User: Which surface of the target, a DUF1569 domain-containing protein, does this 91-residue minibinder cover?

Target: MKSLRDHATRQLIKQRLAGLTAEARPLWGKMDAAQMVCHLTDGILMASGDRPIDDRSDLVSRTVGKFMVLYVINIPKDVPTPSGLDQMQDGTRPGEFDADVRRLFDEMDRLSQLPDDHSWGSHPYFGPMSAREWKILGYKHMDHHLRQFGL

Starting binder: QERRREELELLIAALLLLVKELFEKNEKDEKDHKSHKSHKASHSSPNNHFMIRILYEALKKLLKKSGGDISEEIKAAALKAIEKLEEYIEF

In silico complex, binder last:
């Protein structure tokens, strides 16, 4: 199981991101490359609790939905996204591209260093999440959007 | 192999129950929505859309993983559920 906990996994993610240019076009969806970089950072900050997102979960999504996405399936394409994570709405807007990529790398590493008993954020569909669950989902989220850009 | 088959059948059966519950909930919400002047045609629960996509992808993946080595009743029910879920994914 790949996880942002693992240094080797984070290094492979960073290598894949090194292939991304500001002009890259997605294979699906509406985000451009600069927006995608910010979207990934917003997701990390949601996990750490630094960017709180409203909990919309119910019993089924907190249990079966979470289990399926963590352990069984890839994240589906074009999943409905809360406004605070949506780069077309209230998601963080791009600044300078190289700086945004450096920030993403730094936040990914910072997330990996947070202790298990850190006050982790809630996921809008999966509700409360453990350190382990967040780091697994963090990898899957990175992988999903990298594949979105052919990386 | 017998243990893997049993685990797949249980997981698929659990997903099928959730599909049934989801569609019973959607029918109720849709009825209430029309009852409250359905002028907001774009109204849909984001959590319902999220779960529809997850159940669709999960059932497809588990059915494919089974290679047909599950009971015919569960296979037929899974295929029907996939078909029904697919109707909602395009919109």
């Amino acid at each position: 199981m790949k996880s942002l906990r693992d240094h080797a996994t984070r290094q492979l993610i960073k290598q894949r991101l090194a292939g991304l240019t500001a002009e890259a076009r997605p294979l699906w969806g509406k985000m451009d490359a600069a927006q995608m970089v910010c979207h990934l950072t917003d997701g990390i900050l949601m996990a750490s609790g630094d960017r709180p997102i409203d909990d919309r979960s119910d019993l089924v999504s907190r249990t079966v939905g979470k289990f399926m996405v963590l352990y069984v399936i890839n994240i589906p394409k074009d999943v409905p996204t809360p406004s605070g994570l949506d780069q077309m709405q209230d998601g963080t807007r791009p600044g300078e591209f190289d700086a945004d990529v450096r920030r993403l790398f730094d936040e990914m590493d910072r997330l990996s260093q947070l202790p298990d008993d850190h006050s982790w954020g809630s996921h809008p569909y999966f509700g409360p999440m453990s350190a382990r669950e967040w780091k697994i989902l963090g990898y899957k989220h990175m992988d999903h959007h990298l594949r979105q850009f052919g990386l | 192999q017998e243990r893997r088959r049993e685990e797949l059948e249980l997981l698929i059966a659990a997903l099928l129950l959730l599909v049934k519950e989801l569609f019973e909930k959607n029918e109720k919400d849709e009825k209430d929505h029309k009852s409250h002047k359905s002028h907001k045609a774009s109204h849909s629960s984001p959590n319902n859309h999220f779960m529809i996509r997850i159940l669709y992808e999960a059932l497809k993946k588990l059915l494919k993983k089974s290679g047909g080595d599950i009971s015919e009743e569960i296979k037929a029910a899974a295929l029907k559920a996939i078909e029904k879920l697919e109707e909602y994914i395009e919109f």

Model: It covers a largely hydrophobic helix and nearby loops, mainly using its own second helix, with some help from its first. All structures and binding outcomes here are computed predictions, not measurements.

User: Each round edits the best design so far. Would one expect Ala58Phe to bind less well than the start?

Model: Yes, it is expected to bind less well. Ala58, on the binder's second helix, rests against target Met68. With phenylalanine there is no reliable bound pose, suggesting too little room for a ring.

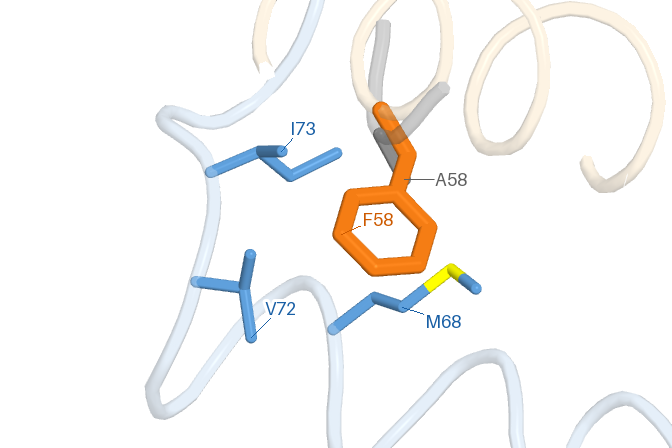
Ala58Phe, with the old side chain gray, the new one orange, and target Met68, Val72 and Ile73 blue. Dashes in these pictures mark polar contacts in a single prediction; the text follows the consensus of the predictions, so the two can differ.

User: Does Glu9Asn push predicted affinity up or down?

Model: Up, and the edit is kept. It removes a negative charge from the first helix, but neither residue steadily touches the target, so contacts don't explain the gain.

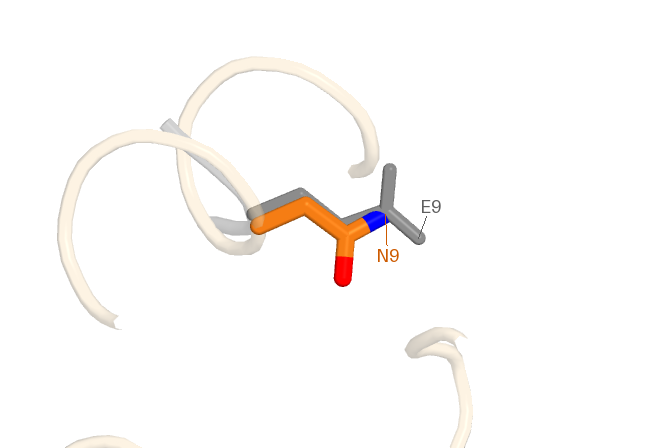
Glu9Asn, with no target residue near enough to draw.

User: Does Asn47Phe/Met51Asp/Arg53Gln strengthen the modelled hold?

Model: No, it gets far weaker. Binder Asn47 meets target Tyr125, Met51 covers target Ser61 and Gly65, and Arg53 lies along the target's Pro76 to Val79 loop, hydrogen-bonding to its backbone at Lys77. The variant has no dependable pose. Burying aspartate could be costly, but the three effects can't be separated.

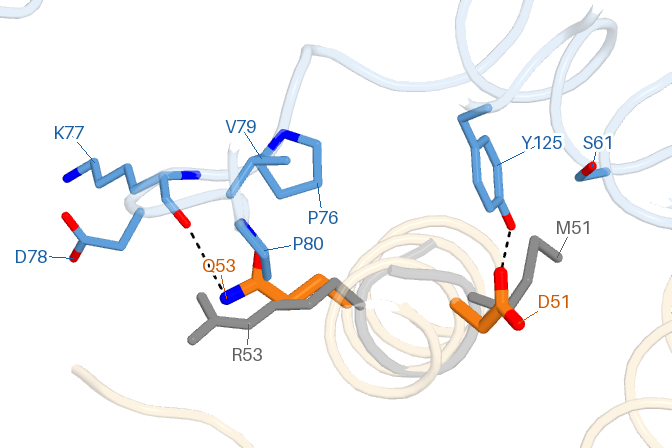
Arg53Gln and Met51Asp beside target Ser61, Pro76 to Pro80, and Tyr125.

User: What verdict do the predictions give Lys61Met?

Model: Neutral, so lysine stays. Methionine still touches target Ile73 but gives up the packing and backbone hydrogen bond with target Val72, which suggests those add little.

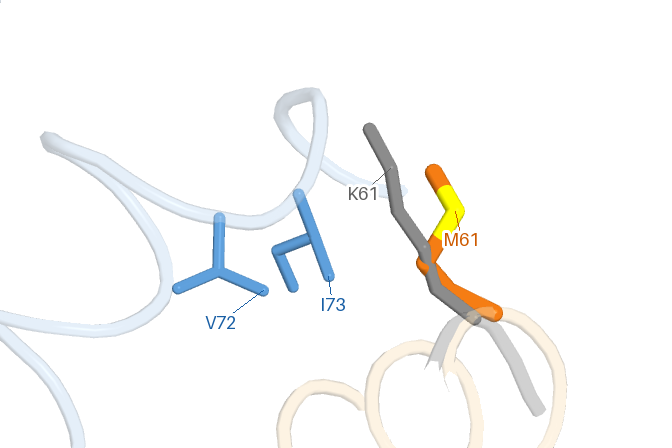
Lys61Met beside target Val72 and Ile73.

User: Is Ser44Asn predicted to bind less well than the best design so far?

Model: No, comparable binding is predicted, and serine stays. Neither polar side chain engages the target consistently from this second-helix position.

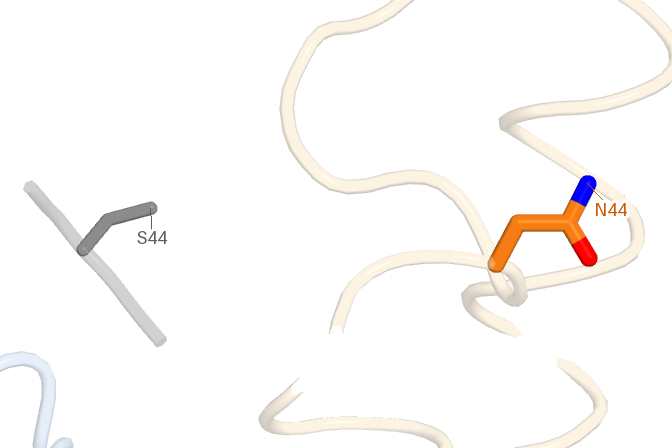
Ser44Asn, with the old binder overlaid on the new pose and no target residue nearby.

User: Which way does Ser44Ala move computed affinity?

Model: Neither way, it seems, so it isn't adopted. Alanine also makes no lasting contact, and binder Arg53 stops touching target Asp78 at no apparent cost.

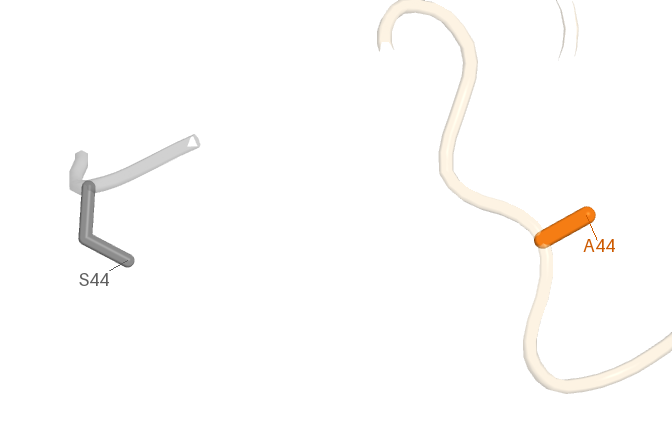
Ser44Ala, with the old binder overlaid on the new pose and no target residue in range.

User: Is Ile54Met predicted to tighten binding?

Model: No, modelled binding comes out far weaker. Binder Ile54 nestles among target Met68, Val69, Ile73 and Pro76, whereas the methionine variant can't be placed with confidence. Both are hydrophobic, so shape probably matters, with a longer, unbranched chain fitting poorly.

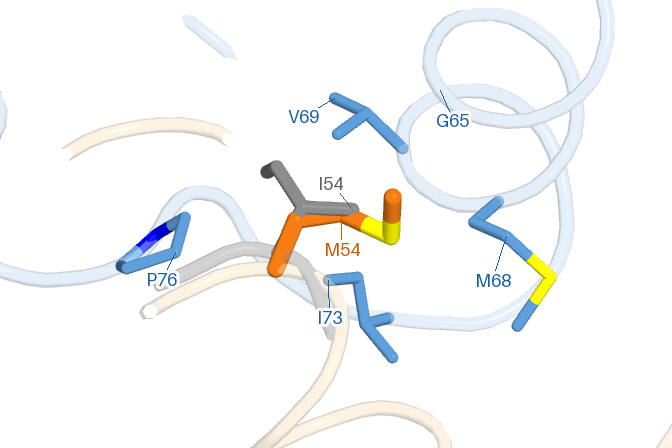
Ile54Met among target Gly65, Met68, Val69, Ile73 and Pro76.

User: What is your verdict on Leu11Val/Ser45Glu/Ile54Phe?

Model: Unfavorable; predicted binding falls sharply. Beforehand, binder Leu11 only grazes target Met68 and binder Ser45 has no stable contact; afterward, no convincing pose emerges. Crowding at position 54 would fit the methionine result, though this round doesn't isolate it.

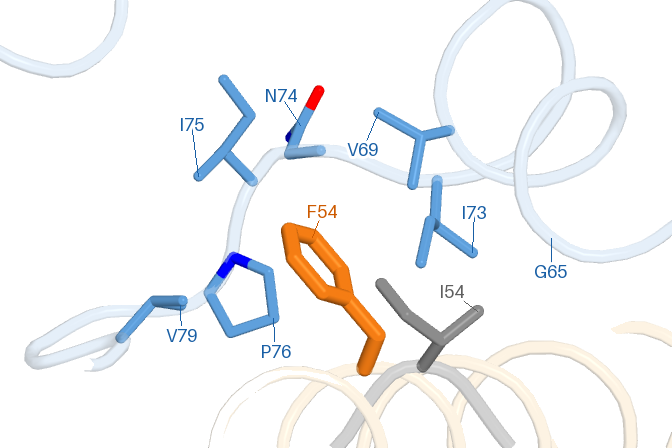
Ile54Phe among target Gly65, Val69, Ile73 to Pro76, and Val79.

User: Would you expect Phe50Ala to bind less well than the best design so far?

Model: Yes, its predicted binding is weaker. The ring reaches target Val79, Tyr125 and Phe126, while alanine reaches only Tyr125. Binder Ile54 also trades target Met68 and Pro76 for Phe126. The ring likely fills a hydrophobic space between loops that a methyl group cannot.

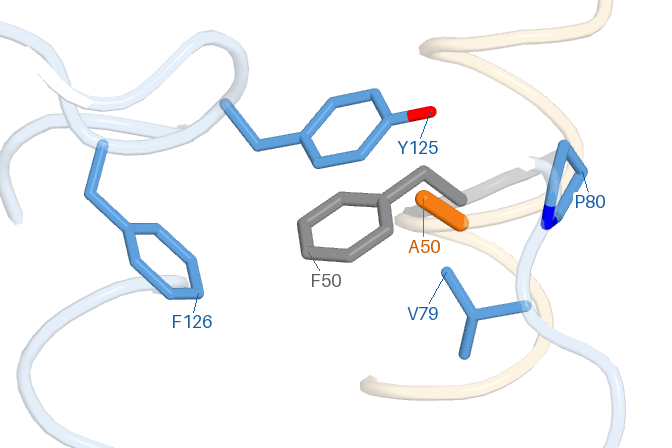
Phe50Ala with target Val79, Pro80, Tyr125 and Phe126.

User: Does Glu57Asp raise or lower modelled affinity?

Model: Apparently neither, so glutamate stays. The shorter acid still lies against target Ile73 and Pro76, which may explain the tolerance despite some shifts in neighboring contacts.

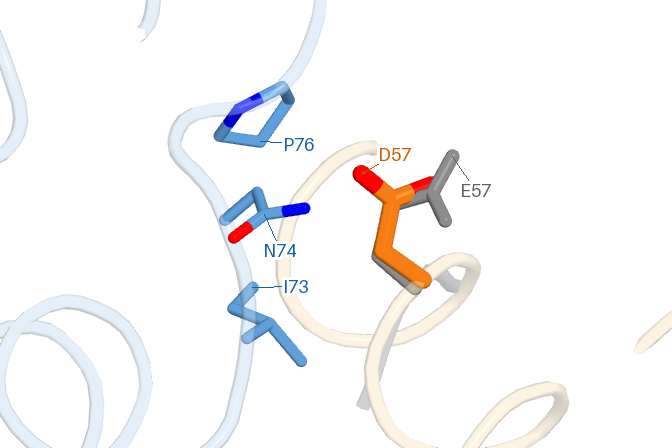
Glu57Asp beside target Ile73, Asn74 and Pro76.

User: Does Pro46Glu strengthen the predicted grip?

Model: Yes, greatly, and it is carried forward. Proline, early in the second helix, only brushes target Arg56 and Tyr125. Glutamate forms a salt bridge with that arginine, and binder Phe50 gains contact with target Pro80. Charge pairing is the likely reason, though removing proline may also steady the helix.

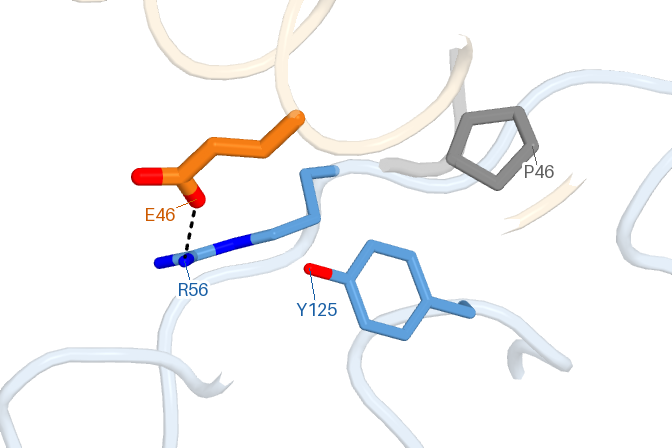
Pro46Glu near target Arg56 and Tyr125, with the old binder overlaid on the new pose.

User: How would you judge Asn47Phe alone?

Model: Unfavorable; computed binding drops steeply. Asparagine hydrogen-bonds to target Ser61 and the backbone of target Arg56. Phenylalanine touches target Asp58, Ser61 and Tyr125 but cannot make those bonds, and binder Glu46 loses its salt bridge. Packing seems a poor substitute for these polar links.

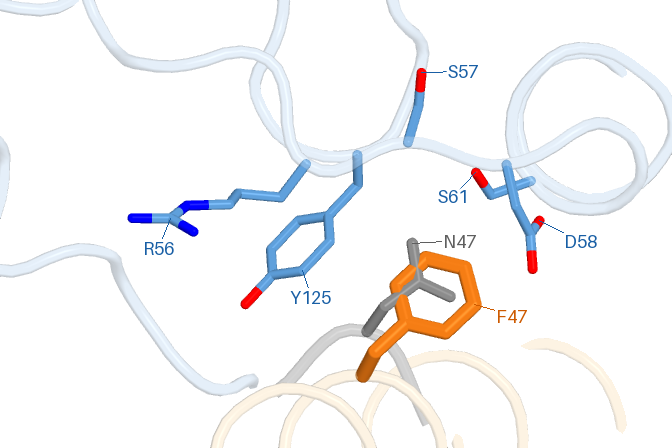
Asn47Phe with target Arg56 to Asp58, Ser61 and Tyr125.

User: Is a loss of binding expected with His43Pro?

Model: No, similar binding is expected, and histidine stays. Either ring leans on target Arg56 from the second helix, so the contact is preserved.

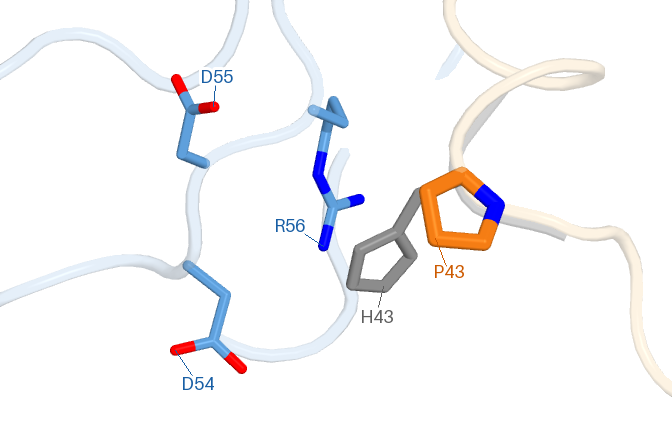
His43Pro beside target Asp54, Asp55 and Arg56.

User: Does Ser44Ala/Ile54Val/Ala58Ser send predicted affinity up or down?

Model: Up, and all three are kept. Binder Ala44 has no steady contact, Val54 retains only target Val69, and Ser58 skims target Met68 and Ile73. Binder His43 gains a hydrogen bond to target Arg56, and binder Asn47 now packs against that arginine, while some contacts lapse, including binder Leu15 with target Met68. The smaller, still branched valine may let the helix settle differently, but no single edit can take the credit.

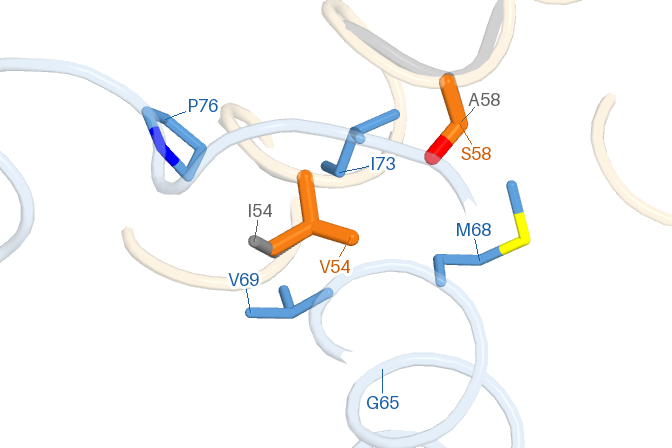
Ile54Val and Ala58Ser with target Gly65, Met68, Val69, Ile73 and Pro76.

User: Does Leu18Asp/Ser58Arg/Lys61Phe improve the modelled hold?

Model: No, it becomes far weaker. Leu18, on the binder's first helix, covers target Val60 and Val64, Ser58 sits by target Met68, and Lys61 bonds to the backbone of target Val72. The variant has no trustworthy pose. Charge against the valines or bulk at position 58 could each be responsible.

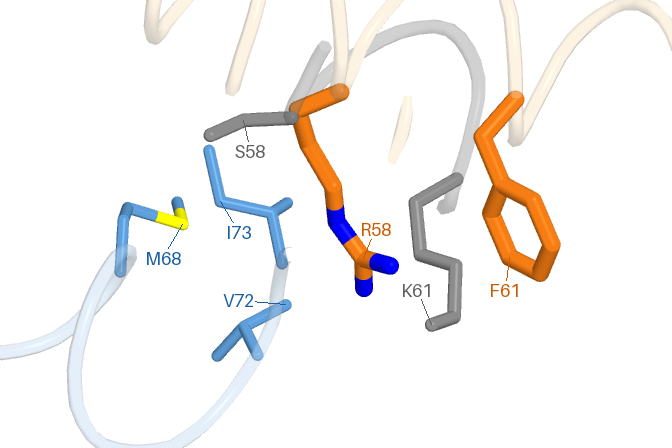
Ser58Arg and Lys61Phe beside target Met68, Val72 and Ile73.

User: What verdict would you give Ser35Gly?

Model: Neutral; predicted binding is flat, and serine stays. This first-helix position has no persistent target contact with either residue.

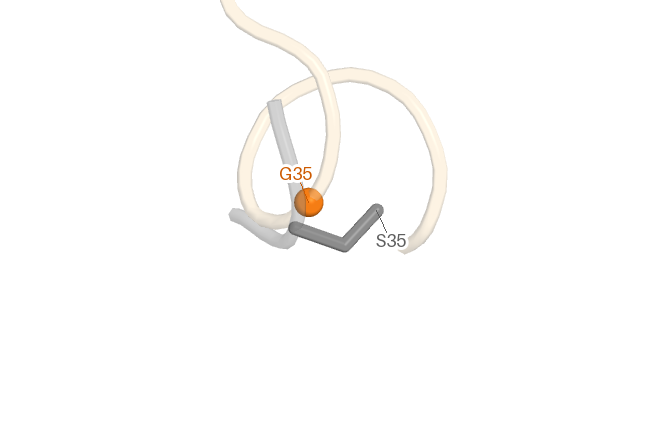
Ser35Gly, with no target residue close enough to show.

User: Would you expect His43Pro to weaken the current design?

Model: No, comparable binding is expected, and it isn't adopted. Proline gives up histidine's hydrogen bond to target Arg56 and hardly reaches that residue, suggesting the bond is dispensable.

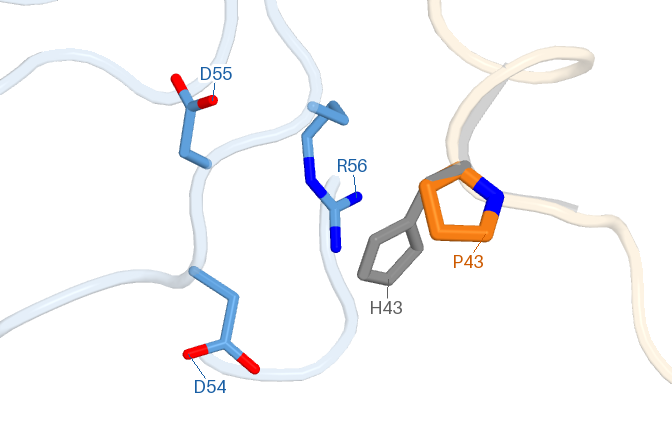
His43Pro with target Asp54, Asp55 and Arg56.

User: And does Asn47Phe move this design's computed affinity up or down?

Model: Far down. Asparagine hydrogen-bonds to target Ser61 and sits against target Arg56 and Tyr125, whereas phenylalanine holds no steady contact. Binder His49 also loses target Pro80. The site again appears to need a small polar side chain.

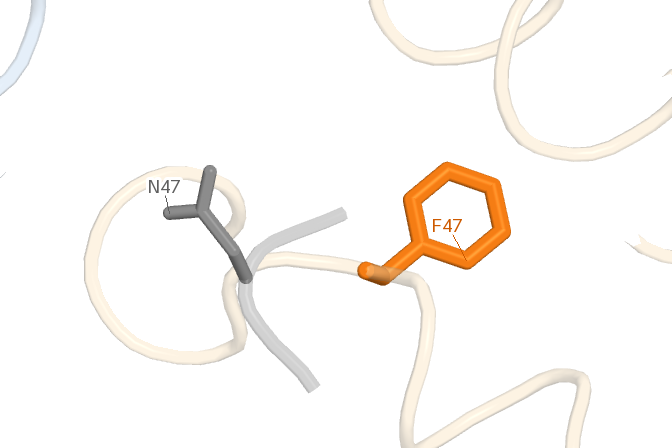
Asn47Phe, with the old binder overlaid on the new pose and no target residue near enough to draw.

User: Which design comes out best overall?

Model: The one carrying Glu9Asn/Ser44Ala/Pro46Glu/Ile54Val/Ala58Ser. It is predicted to bind far better than the start, with a confidently modelled interface.

Its sequence: QERRREELNLLIAALLLLVKELFEKNEKDEKDHKSHKSHKASHASENNHFMIRVLYESLKKLLKKSGGDISEEIKAAALKAIEKLEEYIEF

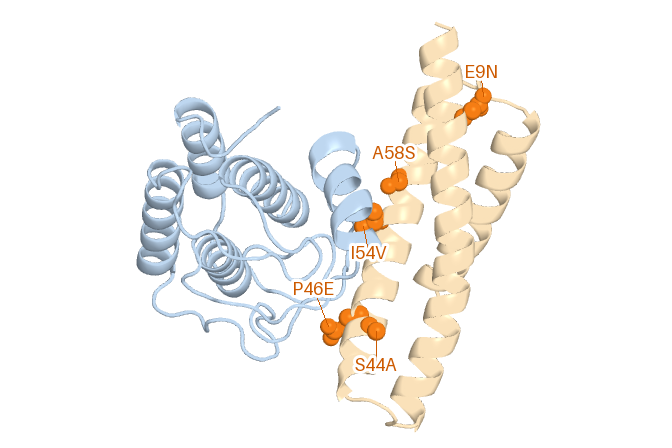
The final complex, with the target pale blue, the binder pale orange, and side chains that differ from the start as orange spheres.

User: What does this target want from a binder?

Model: The predictions favor a helix combining polar anchors with closely fitted hydrophobic packing. On the binder, that means glutamate at 46 to pair with target Arg56, asparagine at 47 to hydrogen-bond with target Ser61, an aromatic ring at 50 against target Val79, Tyr125 and Phe126, and a compact branched residue at 54 against target Val69. Position 58 seems best kept small. Binder Leu18, Met51 and Arg53 extend the interface, though they are only changed alongside other residues, while positions 35, 43, 44, 57 and 61 tolerate the single edits tried.

The predictions argue against a ring at 47, trimming 50 to alanine, and long or bulky side chains at 54 or 58. Less certainly, they also disfavor acids at 18 and 51, which face the target's helix.